A phenylalanine projects from a helix of the target, offering a flat, nonpolar face amid leucines and isoleucines. The target is a Campylobacter protein containing a type I restriction-modification DNA specificity domain, and the binder is a 63-residue minibinder with two helices.

Target sequence: MNATQSHPLESLLAQHCPNGVEFKRLGEVCEIDGGKLNANKAQESGAYTFFTYDYKNPKFVDSYAWDTEALIVCKKDNGEEPCRYFEGKFNAFQWMRILHSFKNVNIHFLKYYFNATFMRFLQKNIINISLPYIAMDTIKKFQIPLPPLVVQEKIVEILDTFTELQAELQAELAARRKQYTYYRDKLLS

Starting binder: MKEILKALKKKALEIVVFILENYNKEPFKNKKKSKKKVKSASKELDKALDLDKSLLEAYKKRR

The predicted pose of the binder on its target:
């Protein structure tokens, strides 16, 4: 009765959630702030991370507004994930949403769920279609599943397994590229 | 292979979301039908995990 426990998640749900999983509004499980600074405060270097739309070009500031574990959220429509994890001192552009001070919620579980579902939720909210930012009322109403923490932790463990294997493959591919380049250069020289 | 592994993680995440939504406490959900769907989805999650591991192992053997 053991090797096919796909089943570990199914078993935990049956054991801990016999009557189903409660869904709660995001605003009931964490604090949600808006960013504090205009984008023109962004520097190419500085003491603290400054979160903006531009995930690929890091920006910085010399003063911080938060010193916490947080999810930083913005409106994205280009296939990039709307939600980033950070722990530490940071500031954020005024259209960012800062989720922090979580209660009975595993932050990594929430990040997975948020990135999988939030954009679909937002597209159904017609008021937000024309806005350049996520309305505070809208993000507070976003419904998330809150199974017991043990189930949340198992889900994170399962999903992190894929990240771990991906990292191992990336390292192996990088090593093979170095080998190929070395032998190609040796044969051509 | 990088794209295959990225696609597998995305599929696993979609399966987890499906399982959670089918376990929703909504009073109008059919619990028997939901449990059957969750069982089927859990088997698909296991297949995705097994495939991911098999692809990595096959890649390592080809060095």
């Amino acid at each position: 009765m053991n090797a096919t426990q796909s089943h570990p998640l199914e078993s935990l749900l049956a054991q801990h959630c016999p009557n189903g999983v409660e869904f709660k509004r995001l605003g009931e499980v964490c604090e949600i702030d808006g960013g504090k600074l205009n984008a023109n405060k962004a520097q190419e270097s500085g003491a603290y991370t400054f979160f903006t739309y531009d995930y690929k070009n890091p920006k910085f500031v010399d003063s911080y507004a938060w010193d916490t574990e947080a999810l930083i959220v913005c409106k994205k429509d280009n296939g990039e994930e709307p939600c980033r994890y950070f722990e530490g001192k940071f500031n954020a552009f005024q259209w960012m949403r800062i989720l922090h001070s979580f209660k009975n919620v595993n932050i990594h579980f929430l990040k997975y769920y948020f990135n999988a579902t939030f954009m679909r939720f937002l597209q159904k909210n017609i008021i937000n279609i024309s806005l350049p930012y996520i309305a505070m009322d809208t993000i507070k109403k976003f419904q998330i599943p809150l199974p017991p923490l043990v189930v949340q932790e198992k889900i994170v463990e399962i999903l992190d397994t894929f990240t771990e294997l991906q990292a191992e493959l990336q390292a192996e591919l990088a090593a093979r590229r170095k080998q190929y380049t070395y032998y190609r250069d040796k044969l051509l020289s | 292979m990088k794209e295959i592994l990225k696609a597998l993680k995305k599929k696993a995440l979609e399966i987890v979301v499906f399982i959670l939504e089918n376990y929703n406490k909504e009073p109008f959900k059919n619990k028997k039908k939901s449990k059957k769907k969750v069982k089927s989805a859990s088997k698909e999650l296991d297949k995705a995990l097994d495939l991911d591991k098999s692809l990595l192992e096959a890649y390592k053997k080809r060095r």

Nothing here is measured in the laboratory: structures and binding effects alike are computational predictions. Each round makes its swaps in the binder and is compared with the best design so far.

Binder A12, on the first helix, rests against that phenylalanine, target F162. Does the A12L variant represent a predicted improvement in binding?

Prediction: No, a regression. The leucine reaches target L159 as well as F162, but binder A48 loses F162 and binder K9 loses target Y112. The extra bulk probably displaces its neighbours, so the alanine stays.

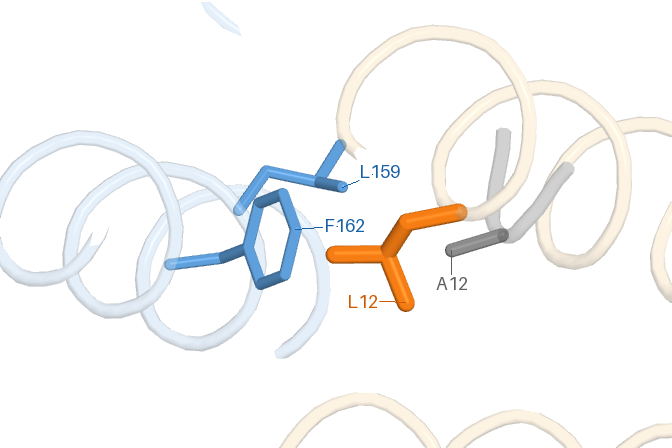
A12L beside target L159 and F162, with the old side chain gray, the new one orange and target residues blue. Dashes in these pictures mark polar contacts in a single prediction; the text counts only contacts that most of the models share.

Binder K60, late in the second helix, forms a salt bridge with target E168. What happens to predicted affinity when K60D is introduced?

Prediction: Affinity holds about steady. The aspartate finds no lasting partner, and binder R63 loses both its salt bridge to target E172 and its unfavorable closeness to target R176. These peripheral charge pairs seem to contribute little on balance. K60 is retained.

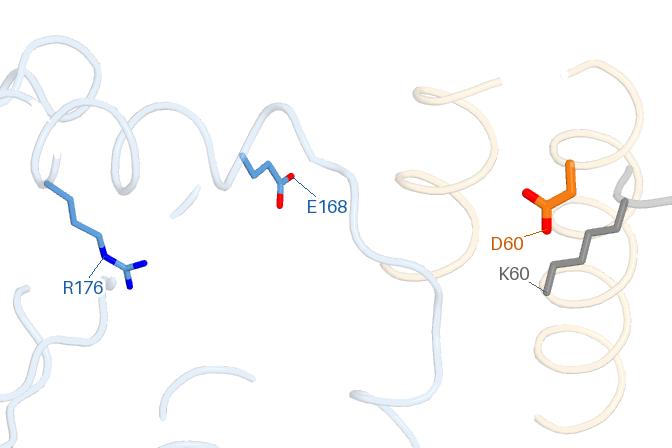
K60D with target E168 and R176.

Binder N24, in the connecting loop, lies against target F23, while binder S42, on the second helix, only grazes target E10. Does N24H+S42L make the modelled association less stable?

Prediction: No, association becomes more stable, and both swaps are carried forward. The histidine keeps F23 and hydrogen-bonds to the backbone of target V21. The leucine nestles against target H7, L9 and E10, and binder D46 gains a hydrogen bond to H7. Either the backbone bond or the added nonpolar burial could explain the gain, since the swaps arrive together.

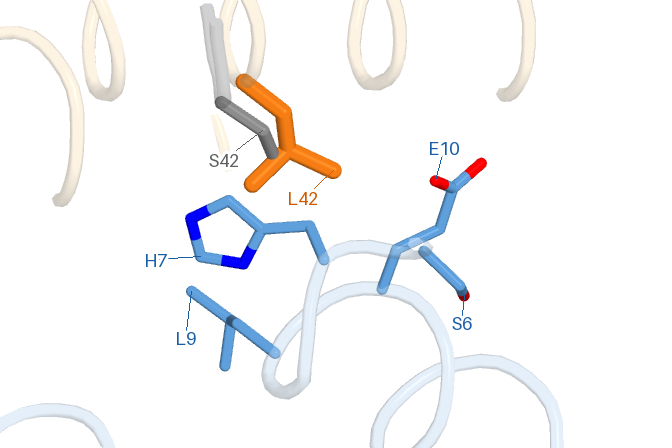
S42L with target S6, H7, L9 and E10.

Binder F28, on the second helix, has no lasting contact with the target. Will F28K let the binder engage more strongly in the model?

Prediction: No, about as strongly. The lysine makes no regular contact either, which probably explains why replacing a ring with a charge matters so little. The swap is set aside.

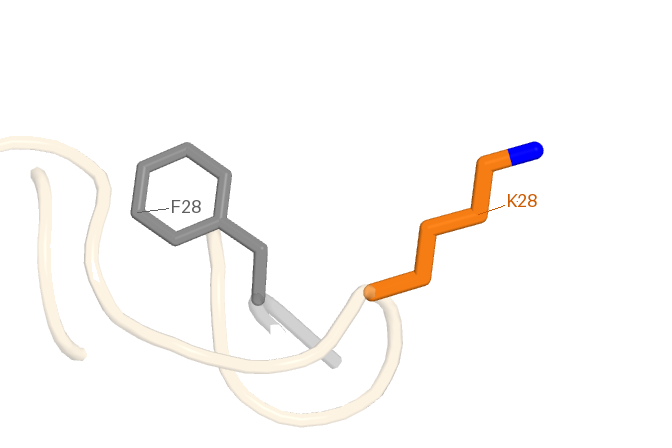
F28K, with the old binder laid onto the new pose and no target residue near enough to draw.

Binder D46, on the second helix, hydrogen-bonds to target H7. Give a verdict on D46S: is predicted binding tighter, looser or the same?

Prediction: About the same. The shorter serine only brushes H7, while binder L20 picks up target V21. The hydrogen bond appears dispensable, perhaps because water can satisfy both partners. D46 remains.

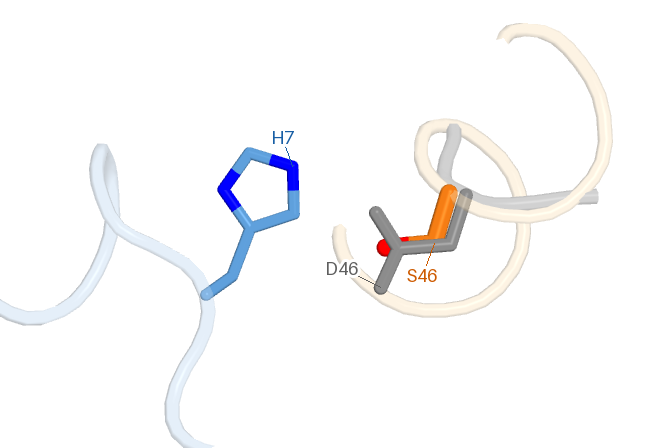
D46S beside target H7.

Binder L56, further along that helix, leans on target L165. Tell me whether L56F leaves predicted binding better or worse than in the best design so far.

Prediction: Neither; binding looks about equal. The ring spreads over target L165, E168 and L169, but binder L5 loses L165. The larger residue may simply take over surface that a neighbour already covered, and it is not adopted.

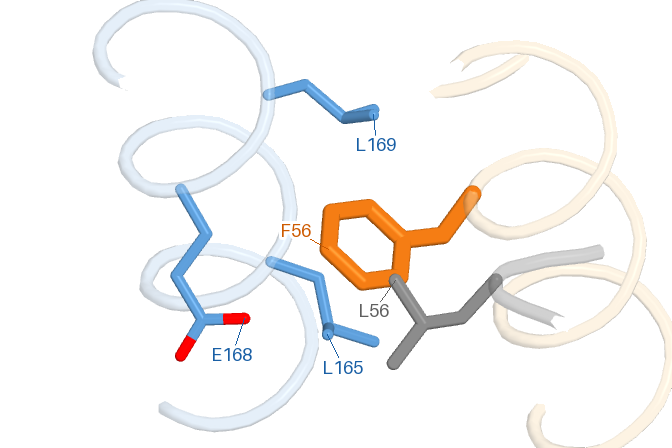
L56F with target L165, E168 and L169.

Binder L45, midway along the second helix, sits against target I158. Is the L45A variant predicted to be an improvement?

Prediction: No, a large regression. The model cannot place this binder reliably, so there are no new contacts to interpret. Shortening the leucine plausibly leaves a hollow beside I158, and may also weaken the packing between the binder's own helices. L45 stays.

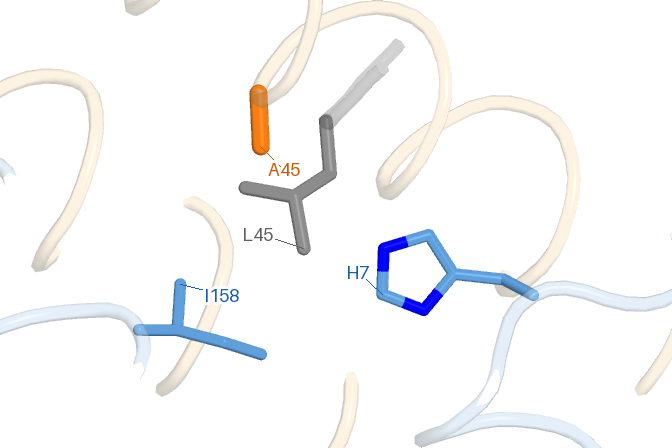
L45A with target H7 and I158.

Binder F28 still lacks a partner on the target. What happens to computed affinity with F28N?

Prediction: Affinity is roughly unchanged, and the swap is dropped. Asparagine also stays clear of the target. With aromatic, charged and neutral polar residues faring alike, this position seems to lie outside the interface.

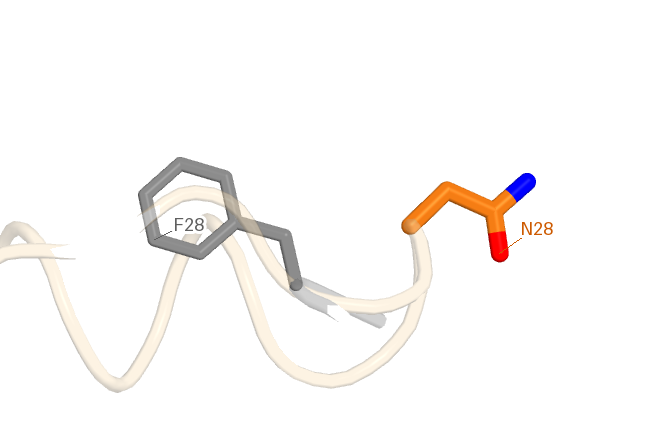
F28N, with the old binder superimposed on the new pose and no target residue close enough to show.

On the first helix, binder L5 touches target L165 and L169, and binder I19 just skims target L13. Does L5T+I19W make the predicted association less stable?

Prediction: Yes, far less stable, and both swaps are discarded. No dependable arrangement of the complex emerges. Threonine is a poorer helix former than leucine, and tryptophan may be too bulky for its place, but this round cannot separate their effects.

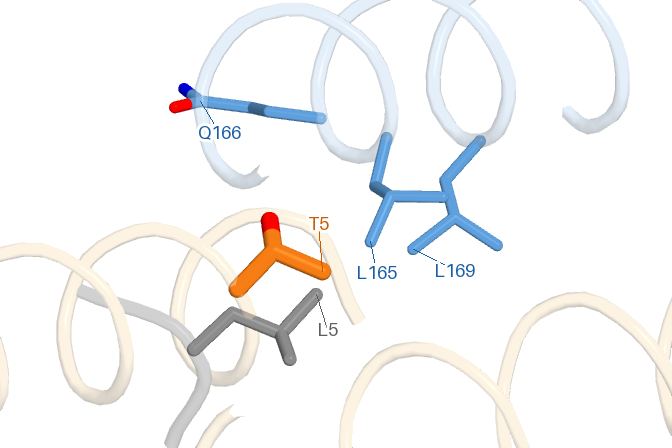
L5T with target L165, Q166 and L169.

On the second helix, binder L42 covers target H7, L9 and E10, and binder Y59 lies on target L169 and E172. Will L42K+Y59L let the binder engage more strongly in the model?

Prediction: No, less strongly, so neither is kept. The lysine holds H7 and E10 but loses L9, and binder L45 comes away from target I158. The new leucine touches target E168, L169 and E172, while binder R62 nears the like charge of target R176. Lost nonpolar packing around position 42 is a plausible cause, though neither swap is tested alone.

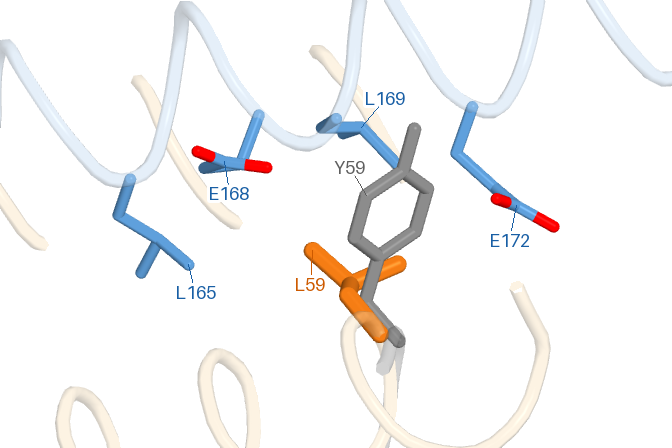
Y59L with target L165, E168, L169 and E172, the old binder laid onto the new pose.

Binder L5 still lies across target L165 and L169. What is the predicted verdict on L5G: tighter, looser or the same?

Prediction: About the same, and L5 stays for this round. Glycine hardly reaches target Q166 and L169, but binder K53 and L56 pick up target L165 and L169 respectively. The second helix may be compensating. This tolerance suggests that lost bulk at position 5 does not by itself explain L5T+I19W.

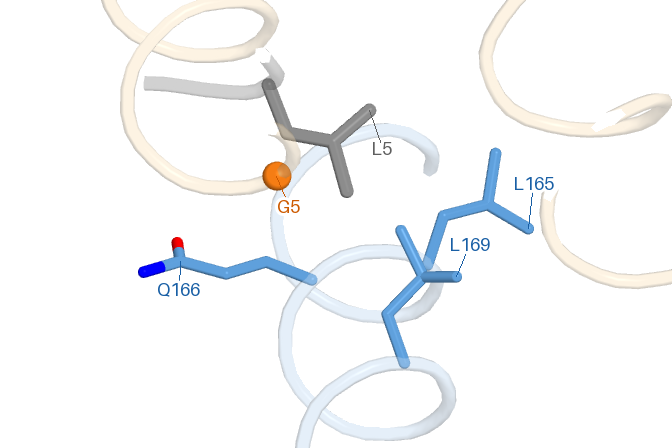
L5G with target L165, Q166 and L169.

Binder Y59 rests its ring on target L169 and E172. Does Y59V leave predicted binding better or worse than in the best design so far?

Prediction: Neither; the two look about equal, and Y59 is retained. Valine has no persistent target contact, so the ring appears optional. That points toward L42K as the trouble in the earlier pair, without proving it.

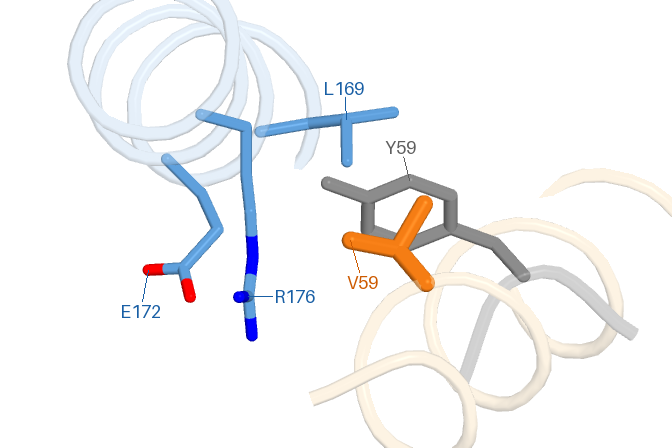
Y59V with target L169, E172 and R176.

Binder L5 again offers its branched side chain to target L165 and L169. Does the L5M variant represent a predicted improvement?

Prediction: Yes, an improvement, and M5 is carried forward. Methionine touches the same leucines, while binder K53 gains L165 and binder L56 gains L169. Its flexible chain may fit this surface more comfortably. Those neighbouring gains also appear with glycine, however, so the contacts do not fully explain the result.

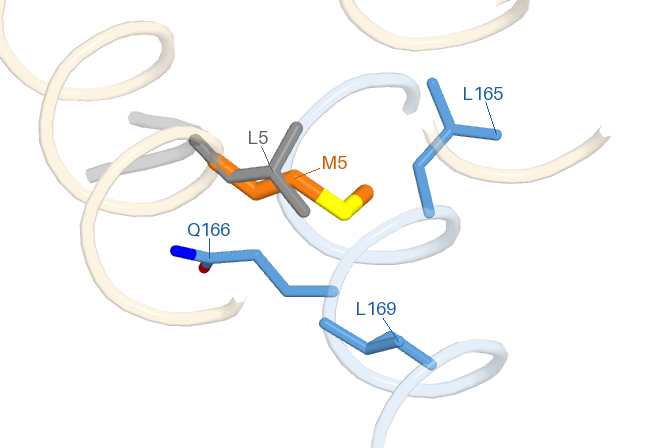
L5M with target L165, Q166 and L169.

Binder D52, on the second helix, now lies against target L165. What happens to predicted affinity when D52A is introduced?

Prediction: Affinity rises, and A52 joins the best design so far. The alanine settles against target F162. A carboxylate is costly to strip of water beside nonpolar residues, so a small methyl group probably suits this spot better. Alanine also favors the helix.

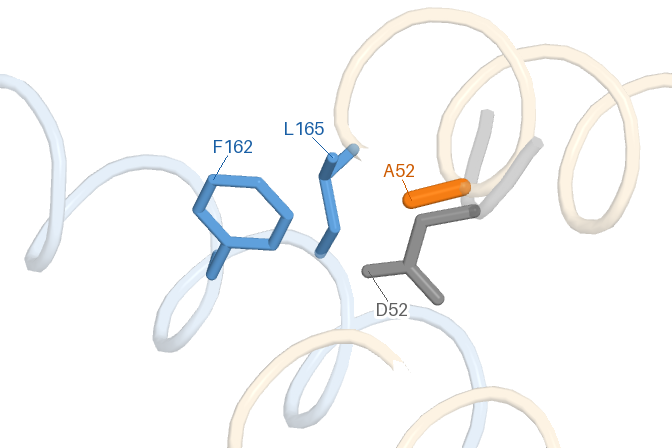
D52A with target F162 and L165.

Binder L13, on the first helix, contacts target Y112, A116 and L159. Does L13I make the modelled association less stable?

Prediction: No, stability is about the same. Isoleucine keeps Y112 and L159 while losing A116. Similar size and nonpolar character seem to be enough here, and the leucine is left in place.

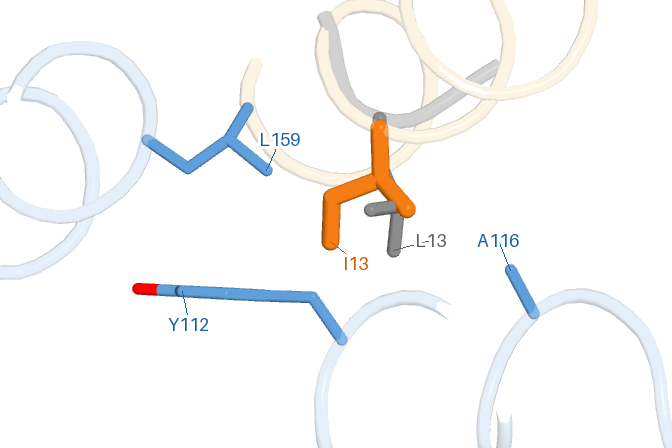
L13I with target Y112, A116 and L159.

Binder L20, near the end of the first helix, fits among target V21, F109, P145 and I155. Will L20Y let the binder engage more strongly in the model?

Prediction: No, far less strongly, and L20 stays. Tyrosine touches all the same residues and adds target P147, yet more contact need not mean a better fit. Its rigid ring probably crowds the pocket, and its hydroxyl may be buried without a partner.

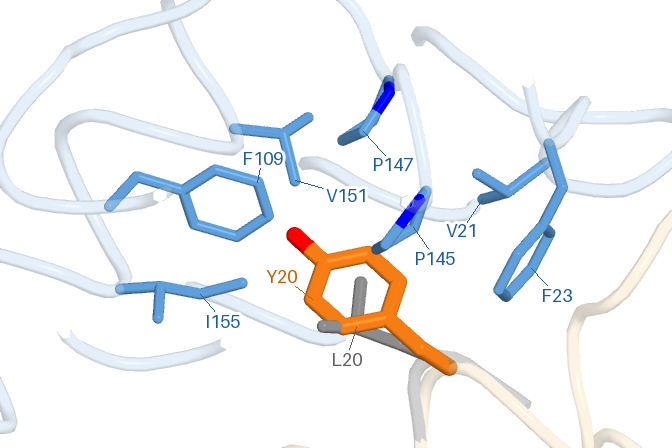
L20Y among target V21, F23, F109, P145, P147, V151 and I155.

The best design overall carries L5M+N24H+S42L+D52A. It is predicted to bind far better than the starting binder, and its interface is modelled with confidence.

Final binder: MKEIMKALKKKALEIVVFILENYHKEPFKNKKKSKKKVKSALKELDKALDLAKSLLEAYKKRR

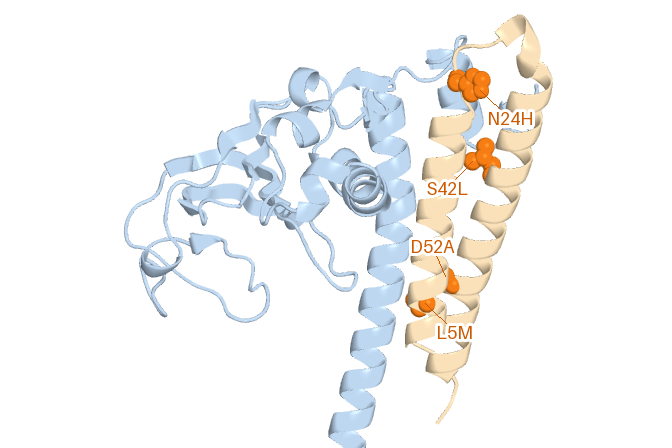
The final complex, with the target pale blue, the binder pale orange and the side chains that differ from the start as orange spheres.

For this target, the predictions favor nonpolar side chains matched to the available space. Around target F162, that means alanine at binder positions 12 and 52. They favor leucine at 45 against target I158, leucine at 20 in the pocket by target F109 and P145, leucine or isoleucine at 13, and methionine at 5 over target L165 and L169. Binder L42 and H24 are favored as a pair. Binder V16, V17, Y23 and L49 also line the interface, though they go untested.

Binder positions 28, 46, 56, 59 and 60 tolerate the single swaps tried, with no predicted gain. The predictions argue against extra bulk at 12 or 20, trimming 45 to alanine, leaving an aspartate at 52, and the combinations L5T+I19W and L42K+Y59L.